Student: The target is the glutaredoxin-like domain (DUF836): MGGMTPLPRMSRKAQAPGRRRPPEERLVTLIGKPGCHLCDDARRIVADVCGRTGAAWEEKDITRDAELHRRYWEQIPVVLVDGEQHDFWRVDAERLRRALGA

The starting antibody Fv, with VH and VL each numbered sequentially, is: VH: EVQLVQSGAEVKKPGSSVKVSCKASGGTFKDYPISWVRQAPGQGLEWMGVIYLIVDTPDYAQKFQGRVTITADESTSTAYMELSSLRSEDTAVYYCARYGSGSDPNAIVYWGQGTLVTVSS VL: NFMLTQPHSVSESPGKTVTISCTRSSGSIGKNSVQWYQQRPGSAPTTVIYRNTNRASGVPDRFSGSIDSSSNSASLTISGLKTEDEADYYCQSYDNDEVTMVFGGGTKLTVL

Structure prediction before any mutation:
Amino acid sequence: MGGMTPLPRMSRKAQAPGRRRPPEERLVTLIGKPGCHLCDDARRIVADVCGRTGAAWEEKDITRDAELHRRYWEQIPVVLVDGEQHDFWRVDAERLRRALGA
Amino acid sequence: EVQLVQSGAEVKKPGSSVKVSCKASGGTFKDYPISWVRQAPGQGLEWMGVIYLIVDTPDYAQKFQGRVTITADESTSTAYMELSSLRSEDTAVYYCARYGSGSDPNAIVYWGQGTLVTVSS
Amino acid sequence: NFMLTQPHSVSESPGKTVTISCTRSSGSIGKNSVQWYQQRPGSAPTTVIYRNTNRASGVPDRFSGSIDSSSNSASLTISGLKTEDEADYYCQSYDNDEVTMVFGGGTKLTVL
């Protein structure tokens, strides 16, 4: 495993209440598309928060996945934390930082 | 600026089918969904279905499932709606509508001019 | 599925202000964007408000849209009413689970 050691994918499913993982073990997913102004704004916030907290992050493009397109087209940009929807349209840096446990 | 130009009015007999076209210009055809909406005389707007052009996938309102087919031809920037087994209550103005600017994917809806379909014996 | 409920008609005098409501029957009004369309007799609908509060290009700033979470509704407000504002107005939102456009029943605005 490389320098960042995220938990195995099987352990990223729903967690029991009262257990919290440090940001370094969390994953933020930004769902958007190219040419989306709000998605560009969200990307800057996600990149900054994840850079400051040590959380990993990824971006998914709805134009390359029919199921993501159907589900999220109207709501993009969407931010997930460990696969659970956290926020959409406008992303608040402090709300995201708190969701990551930082 | 997006423009949607629809095919002309049609008069149809009960039991037949109609296929209405919607040609888009002024923007990237594939970037935004095209919806079909109808309006019976003196009535409100009724959603019929949508095609997600970038993924070439249609979805239909339950009321029209089995009677409506929505397709698109990227090479001509044209969407189509075909409604089969026509009845007199299908007499309506049929609109296509698509979302707007490539800089805001949830942005403005643009409407076609409408196509009157009259179903009469 | 949810429904959007609008008053059947509203009327007001030129120069006054009118508000047209759009109430969502289930789920939060804020979950999905709300659009407002104007339709004059014999014409196609045109967008006046999109994404709750944004005016379409060329729409006068006397048109405004808003969301009220406490009443679970959206509103279109038209100030400084003019006779050319007389039209049918529709609200519209999306149901992401059914991937559908949902329309309100429409409101006929009369300017007397």
């Amino acid at each position: 495993m490389g320098g960042m050691t995220p938990l195995p994918r099987m352990s990223r499913k729903a967690q029991a209440p009262g257990r919290r993982r440090p940001p370094e073990e969390r994953l933020v997913t930004l769902i958007g598309k190219p040419g989306c102004h709000l998605c560009d704004d969200a990307r800057r916030i996600v990149a900054d928060v994840c850079g400051r907290t040590g959380a990993a992050w990824e971006e998914k493009d709805i134009t390359r996945d029919a199921e993501l397109h159907r589900r999220y087209w109207e709501q993009i940009p969407v931010v997930l934390v460990d696969g659970e929807q956290h926020d959409f349209w406008r992303v608040d840096a402090e709300r995201l930082r708190r969701a990551l446990g930082a | 600026e997006v423009q949607l130009v629809q095919s002309g009015a049609e008069v149809k007999k009960p039991g037949s089918s109609v296929k209405v076209s919607c040609k888009a210009s002024g923007g990237t055809f594939k970037d935004y969904p095209i919806s079909w909406v109808r309006q019976a005389p003196g009535q409100g707007l009724e959603w019929m279905g949508v095609i997600y052009l970038i993924v070439d996938t249609p979805d239909y309102a339950q009321k029209f499932q089995g009677r409506v087919t929505i397709t698109a031809d990227e090479s001509t920037s044209t969407a189509y709606m075909e409604l089969s087994s026509l009845r007199s209550e299908d007499t309506a103005v049929y609109y296509c509508a698509r979302y707007g600017s490539g800089s805001d994917p949830n942005a403005i809806v643009y409407w076609g001019q409408g196509t009157l379909v009259t179903v009469s014996s | 599925n949810f429904m959007l409920t609008q008053p059947h008609s509203v009327s007001e005098s030129p120069g006054k202000t009118v508000t047209i409501s759009c109430t969502r029957s289930s789920g939060s009004i804020g979950k999905n964007s709300v659009q407002w369309y104007q339709q004059r007799p014999g014409s196609a609908p045109t967008t006046v408000i999109y994404r709750n509060t944004n005016r379409a290009s060329g729409v006068p700033d006397r048109f405004s849209g808003s969301i009220d979470s406490s009443s679970n509704s959206a509103s279109l407000t038209i100030s400084g009413l003019k006779t050319e504002d007389e039209a049918d107005y529709y609200c519209q939102s999306y149901d992401n689970d059914e991937v559908t456009m949902v329309f309100g029943g429409g409101t006929k605005l009369t300017v007397l």

Tutor: All structures and outcomes here are model predictions, so experiments might show something different.

Student: What does VH D104S do?

Tutor: The aspartate, in CDR-H3, has no steady contact with the target. The mutant ranks about the same, so the starting design remains the running best. Serine rests against target C36, and VL N96 gains a hydrogen bond to target Q75, but these contacts bring no clear benefit.

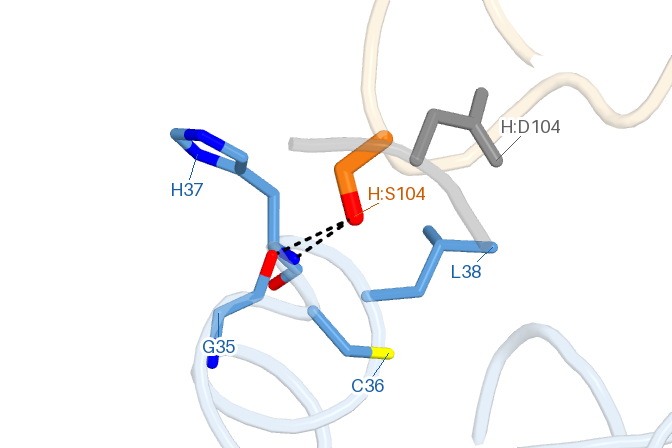
VH D104S near target C36 and H37, with the old side chain gray, the new one orange and target residues blue. These views use one predicted model apiece and draw its polar contacts as dashes; the text counts only contacts that most of the models share.

Student: How about VH D31M with VL K31I and N96E?

Tutor: VH D31 has no steady partner, VL K31 grazes target Q75 and F88, and VL N96 lies against Q75. This mutant ranks lower and is dropped. It has no reliable predicted pose, so neither its contacts nor the responsible replacement can be identified.

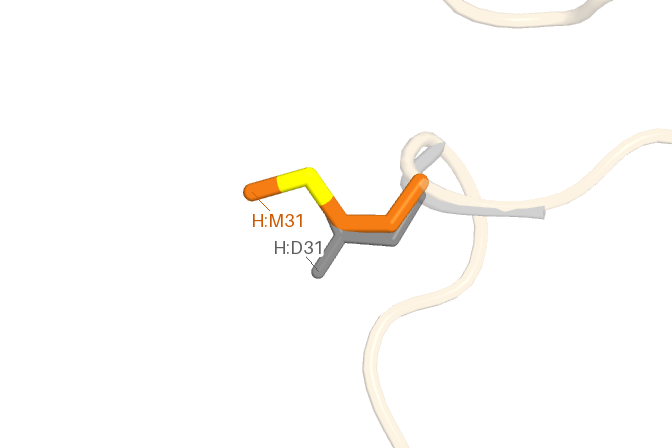
VH D31M overlaid on the earlier pose, with no target residue close enough to draw.

Student: And VL Y94H?

Tutor: This CDR-L3 tyrosine leans on target E74. The ranking hardly moves, and tyrosine stays. Histidine touches target W73 and E74, while VL N96 gains a hydrogen bond to target Q75. A smaller aromatic ring seems able to do a similar job.

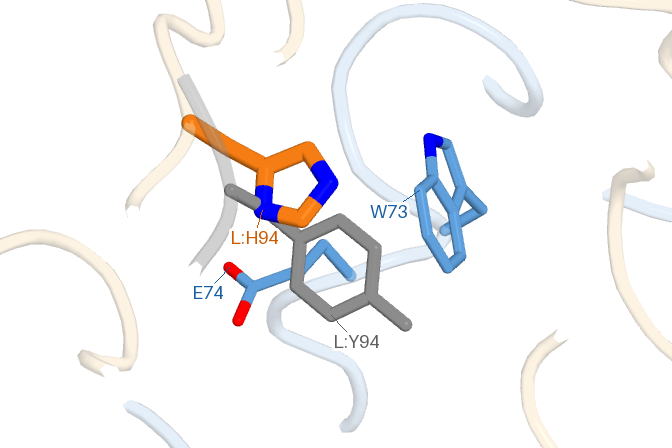
VL Y94H beside target W73 and E74.

Student: What comes of VH Y52T and S103N with VL G30A?

Tutor: VH Y52, in CDR-H2, lies across target H69, R70 and W73. VH S103 only brushes target C36 and H37, as VL G30 does target F88. The combination ranks worse. Its placement on the target is uncertain, though the tyrosine has the most contact to lose.

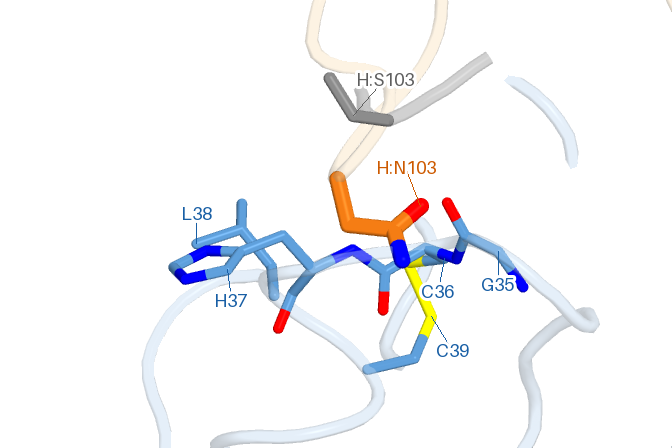
VH S103N overlaid on the earlier pose, near target C36 and H37.

Student: What about VH Y52T alone?

Tutor: That isolates the ring covering target H69, R70 and W73. It too ranks worse, again without a dependable pose, so this replacement is harmful by itself. Threonine is probably too short to span that helical surface.

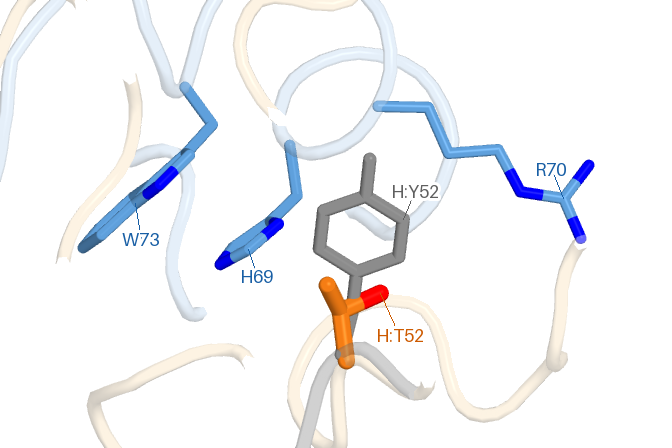
VH Y52T overlaid on the earlier pose, with target H69, R70 and W73.

Student: How does VH Y99F fare with VL Y94T and N96D?

Tutor: The original residues touch target W73, E74 and Q75, respectively. This mutant ranks lower, and no clear pose emerges. Losing the ring at VL 94 or putting an acid near target E74 could be costly, but neither is tested separately.

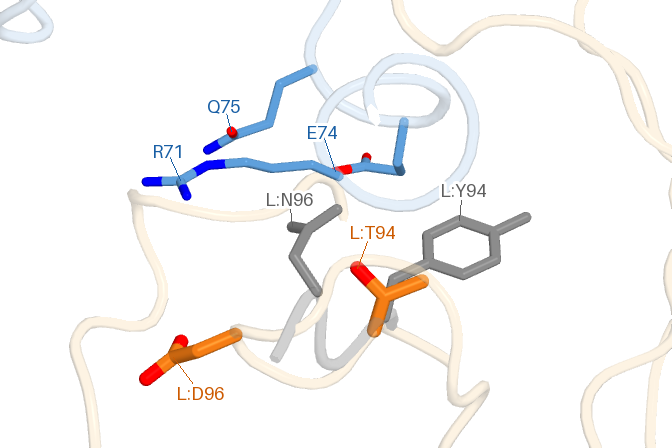
VL N96D and Y94T overlaid on the earlier pose, near target R71, E74 and Q75.

Student: What happens with VL S33G?

Tutor: This CDR-L1 serine hydrogen-bonds to target E74 through both backbone and side chain, and touches target W89. With glycine the design ranks worse and cannot be placed with confidence. Glycine removes the hydroxyl and may loosen the loop, both of which could disturb the hold on E74.

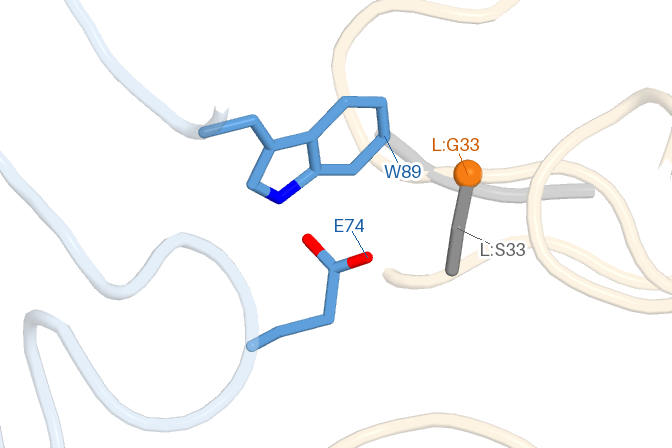
VL S33G overlaid on the earlier pose, beside target E74 and W89.

Student: And VH T57V and S101L with VL N96Q?

Tutor: VH T57 skims target A66 and R70, VH S101 has no steady contact, and VL N96 rests on target Q75. The mutant ranks far higher and becomes the running best.

VH V57 still only skims its neighbors, but VH L101 now reaches target K33 and W73. Further along CDR-H3, VH G102 and S103 form backbone-to-backbone hydrogen bonds with target W73 and I76, respectively, and S103 settles against target C36. VL Q96 hydrogen-bonds to target Q75 and the backbone of R71. Leucine plausibly anchors its loop on a hydrophobic patch while glutamine supplies extra reach, though the credit belongs to the set.

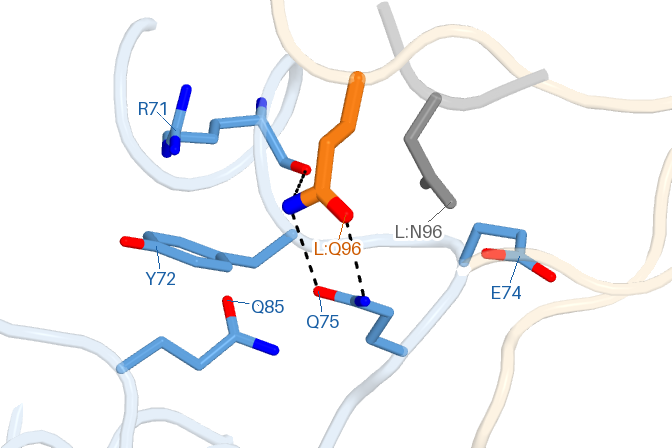
VL N96Q among target R71, Y72, E74 and Q75.

Student: What about VH I54N and G100M with VL D97E?

Tutor: VH I54 sits against target T63 and H69, VH G100 grazes target W73, and VL D97 forms a salt bridge with target R71. The result ranks far lower than the running best. The salt bridge survives, but the pose shifts. VH N54 keeps only H69, VH M100 finds no steady partner, VH V55 loses H69, and VH L101 leaves target K33 and W73. Bulk in place of glycine may distort CDR-H3, and a polar residue may suit VH 54 poorly.

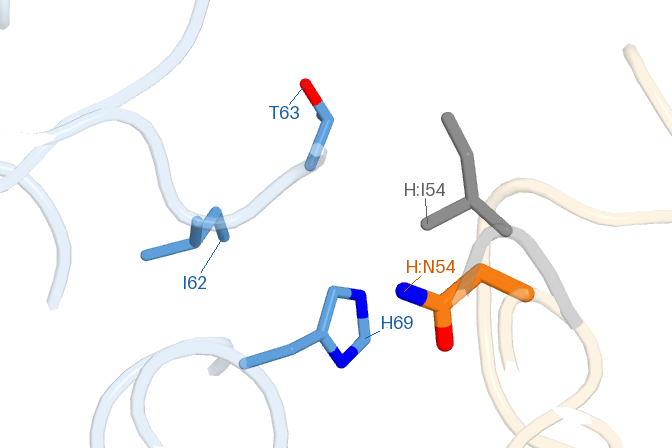
VH I54N near target I62, T63 and H69.

Student: What does VL M101F do?

Tutor: The methionine, in CDR-L3, contacts target W73. Phenylalanine ranks better and is carried forward. It touches the same tryptophan, so the likely gain is in fit, with a rigid aromatic ring suiting the indole better than a flexible chain does.

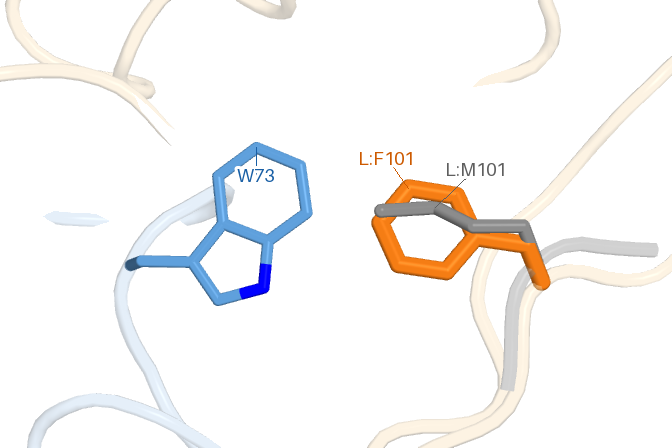
VL M101F beside target W73.

Student: How does VH D104S fare in this background?

Tutor: The aspartate still lacks a steady target contact. This time the mutant ranks worse, so aspartate stays. Serine finds no lasting partner either, the backbone bonds from VH G102 and S103 to target W73 and I76 disappear, and S103 leaves target C36. Aspartate may support the loop shape behind those contacts. The starting design lacks them, which could explain why the same replacement is harmless there.

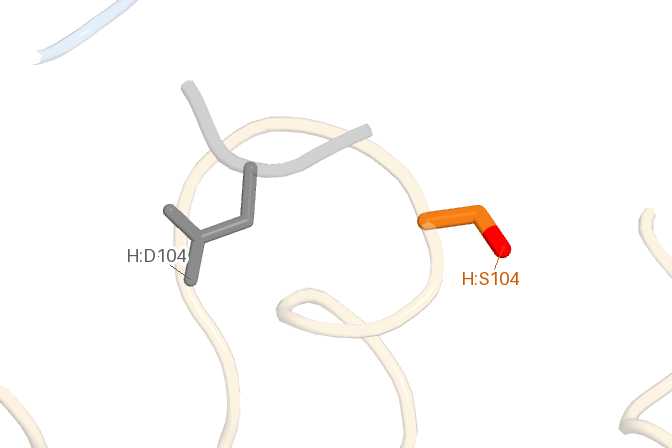
VH D104S with the old binder overlaid on the new pose, and no target residue close enough to draw.

Student: And VH Y52Q?

Tutor: The tyrosine still spans target H69, R70 and W73. Glutamine ranks far worse. It touches and hydrogen-bonds to H69, but gives up R70 and W73. Taken with the threonine result, this suggests that the position needs a broad ring, for which a new polar bond is a poor trade.

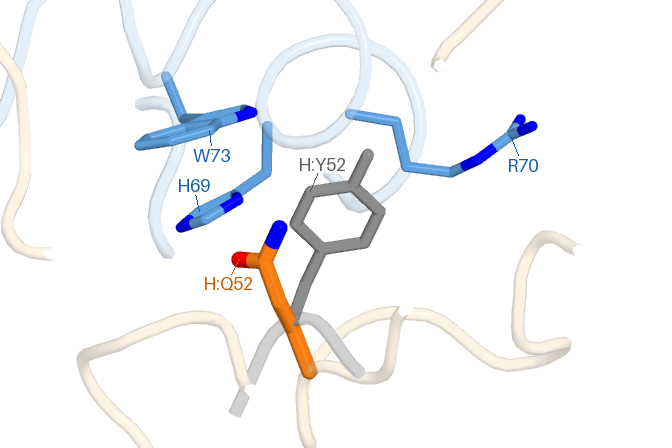
VH Y52Q with target H69, R70 and W73.

Student: What comes of VH V55I and Y99W with VL Q96S?

Tutor: VH V55 touches target A66 and H69, and VH Y99 touches target W73. VL Q96 lies along target R71, bonding to its backbone and to target Q75. Together the replacements rank far lower. Both larger VH residues keep their partners, while serine merely brushes R71. The lost hydrogen bonds are a plausible cause, although crowding in VH cannot be excluded.

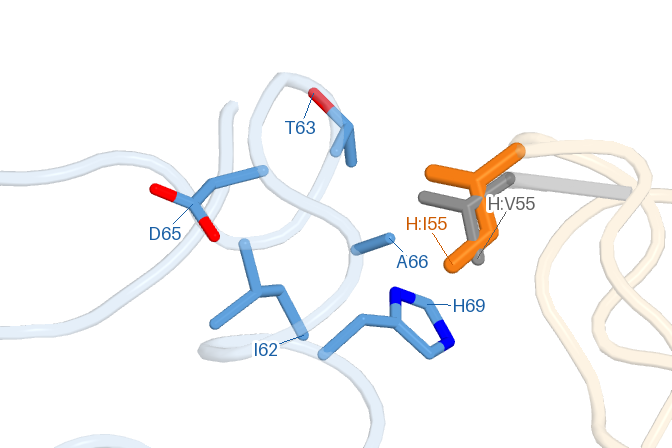
VH V55I near target T63, A66 and H69.

Student: How about VL V99L?

Tutor: This CDR-L3 valine rests against target R70. The mutant ranks higher and takes over as the running best. Leucine keeps that contact, perhaps covering more of the arginine's hydrocarbon stem. Elsewhere, VH Y52 gains a hydrogen bond to target W73 as VL Y94 loses one, VH L101 reaches target I76, and VH I54 leaves target H69. The benefit may therefore come partly from the interface resettling.

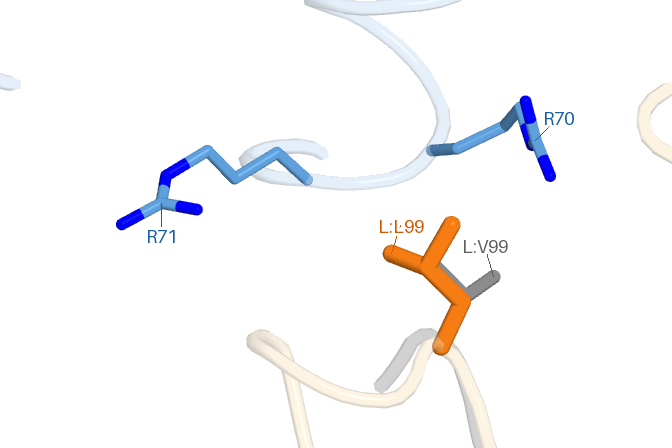
VL V99L beside target R70 and R71.

Student: What happens with VH P33V?

Tutor: The CDR-H1 proline lies against target W73. Valine ranks about level and is not kept. It also touches W73. VH I54 regains target H69 and VL Y94 its bond to W73, but VH Y52 loses its bond to W73, VH V57 its contact with target R70, and VL N32 its bond to target E74. Either small nonpolar residue seems adequate.

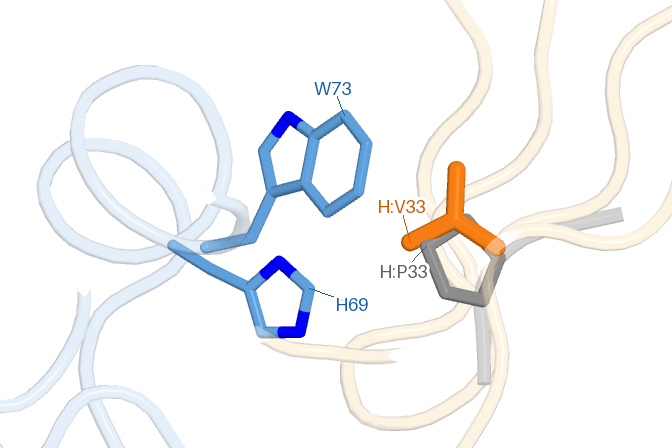
VH P33V near target H69 and W73.

Student: And VL K31R?

Tutor: The lysine hydrogen-bonds to target Q75 through its backbone. The ranking is essentially unchanged, so lysine remains. Arginine keeps that bond, as one might expect of a backbone contact. It also puts positive charge near target R71, and VH L101 loses target I76, with no evident net cost.

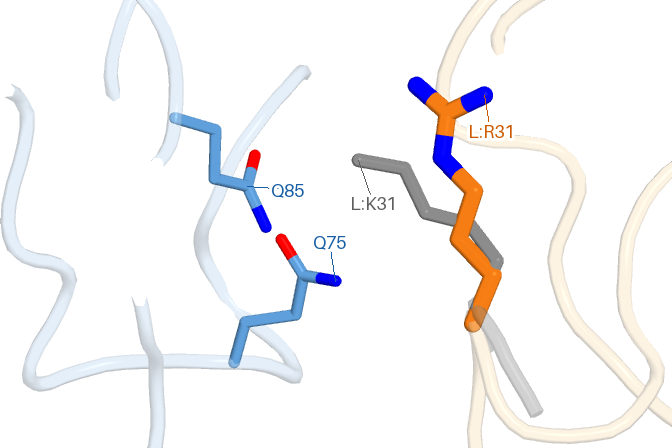
VL K31R near target Q75 and Q85.

Student: What do VL Y94W, L99W and F101I do together?

Tutor: VL Y94 touches target W73 and E74 and bonds to the backbone of target R70. VL L99 rests on R70, and VL F101 on W73. This mutant ranks far worse. The tryptophans keep those packing partners, but the bond to R70 is gone, isoleucine has no steady contact, and VH L101 loses target I76. A gap beside W73 or crowding by the larger rings could be responsible.

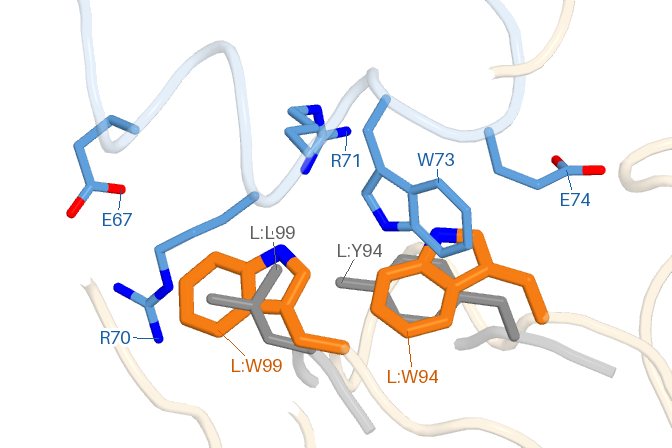
VL Y94W and L99W among target R70, R71, W73 and E74.

Student: Which design is the overall best?

Tutor: It carries VH T57V and S101L with VL N96Q, V99L and M101F. It ranks far higher than the start, and its interface is predicted with confidence. Its sequence is: VH: EVQLVQSGAEVKKPGSSVKVSCKASGGTFKDYPISWVRQAPGQGLEWMGVIYLIVDVPDYAQKFQGRVTITADESTSTAYMELSSLRSEDTAVYYCARYGLGSDPNAIVYWGQGTLVTVSS VL: NFMLTQPHSVSESPGKTVTISCTRSSGSIGKNSVQWYQQRPGSAPTTVIYRNTNRASGVPDRFSGSIDSSSNSASLTISGLKTEDEADYYCQSYDQDELTFVFGGGTKLTVL

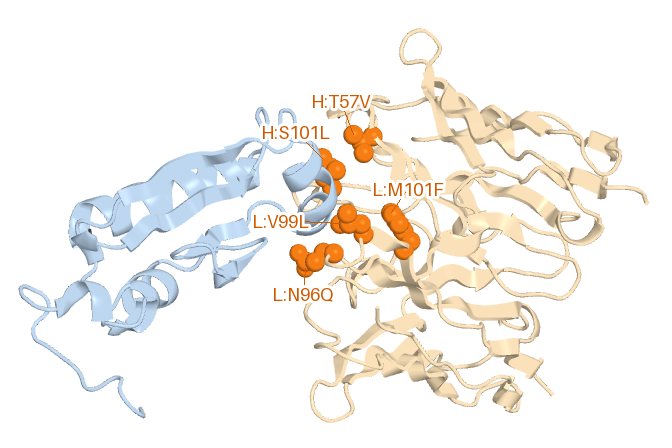
The whole final complex, with the target pale blue, the binder pale orange and side chains that differ from the start as orange spheres.

Student: What does this target want from a binder?

Tutor: The predictions favor a nonpolar, largely aromatic enclosure for target W73, made of VH P33, Y52, Y99 and L101 with VL Y94 and F101. Single replacements support the rings at VH 52 and VL 101 most directly. Around target R70, they favor leucine at VL 99, alongside VH V57 and a salt bridge from VH D59. The nonpolar VH I54 and V55 cover the patch near target T63.

The modelled polar contacts call for the right reach: serine at VL 33 for target E74, glutamine at VL 96 for target R71 and Q75, and an acid at VL 97 for R71. CDR-H3 pairs its backbone with target W73 and I76, apparently helped by VH D104, which makes no steady contact itself.

The predictions disfavor smaller polar residues at VH 52, glycine at VL 33, and serine at VH 104 once that backbone pairing exists. Bulk at VH 100, a polar VH 54, an acid or serine at VL 96, isoleucine at VL 101 and added tryptophans are also suspect, though these appear only in combinations.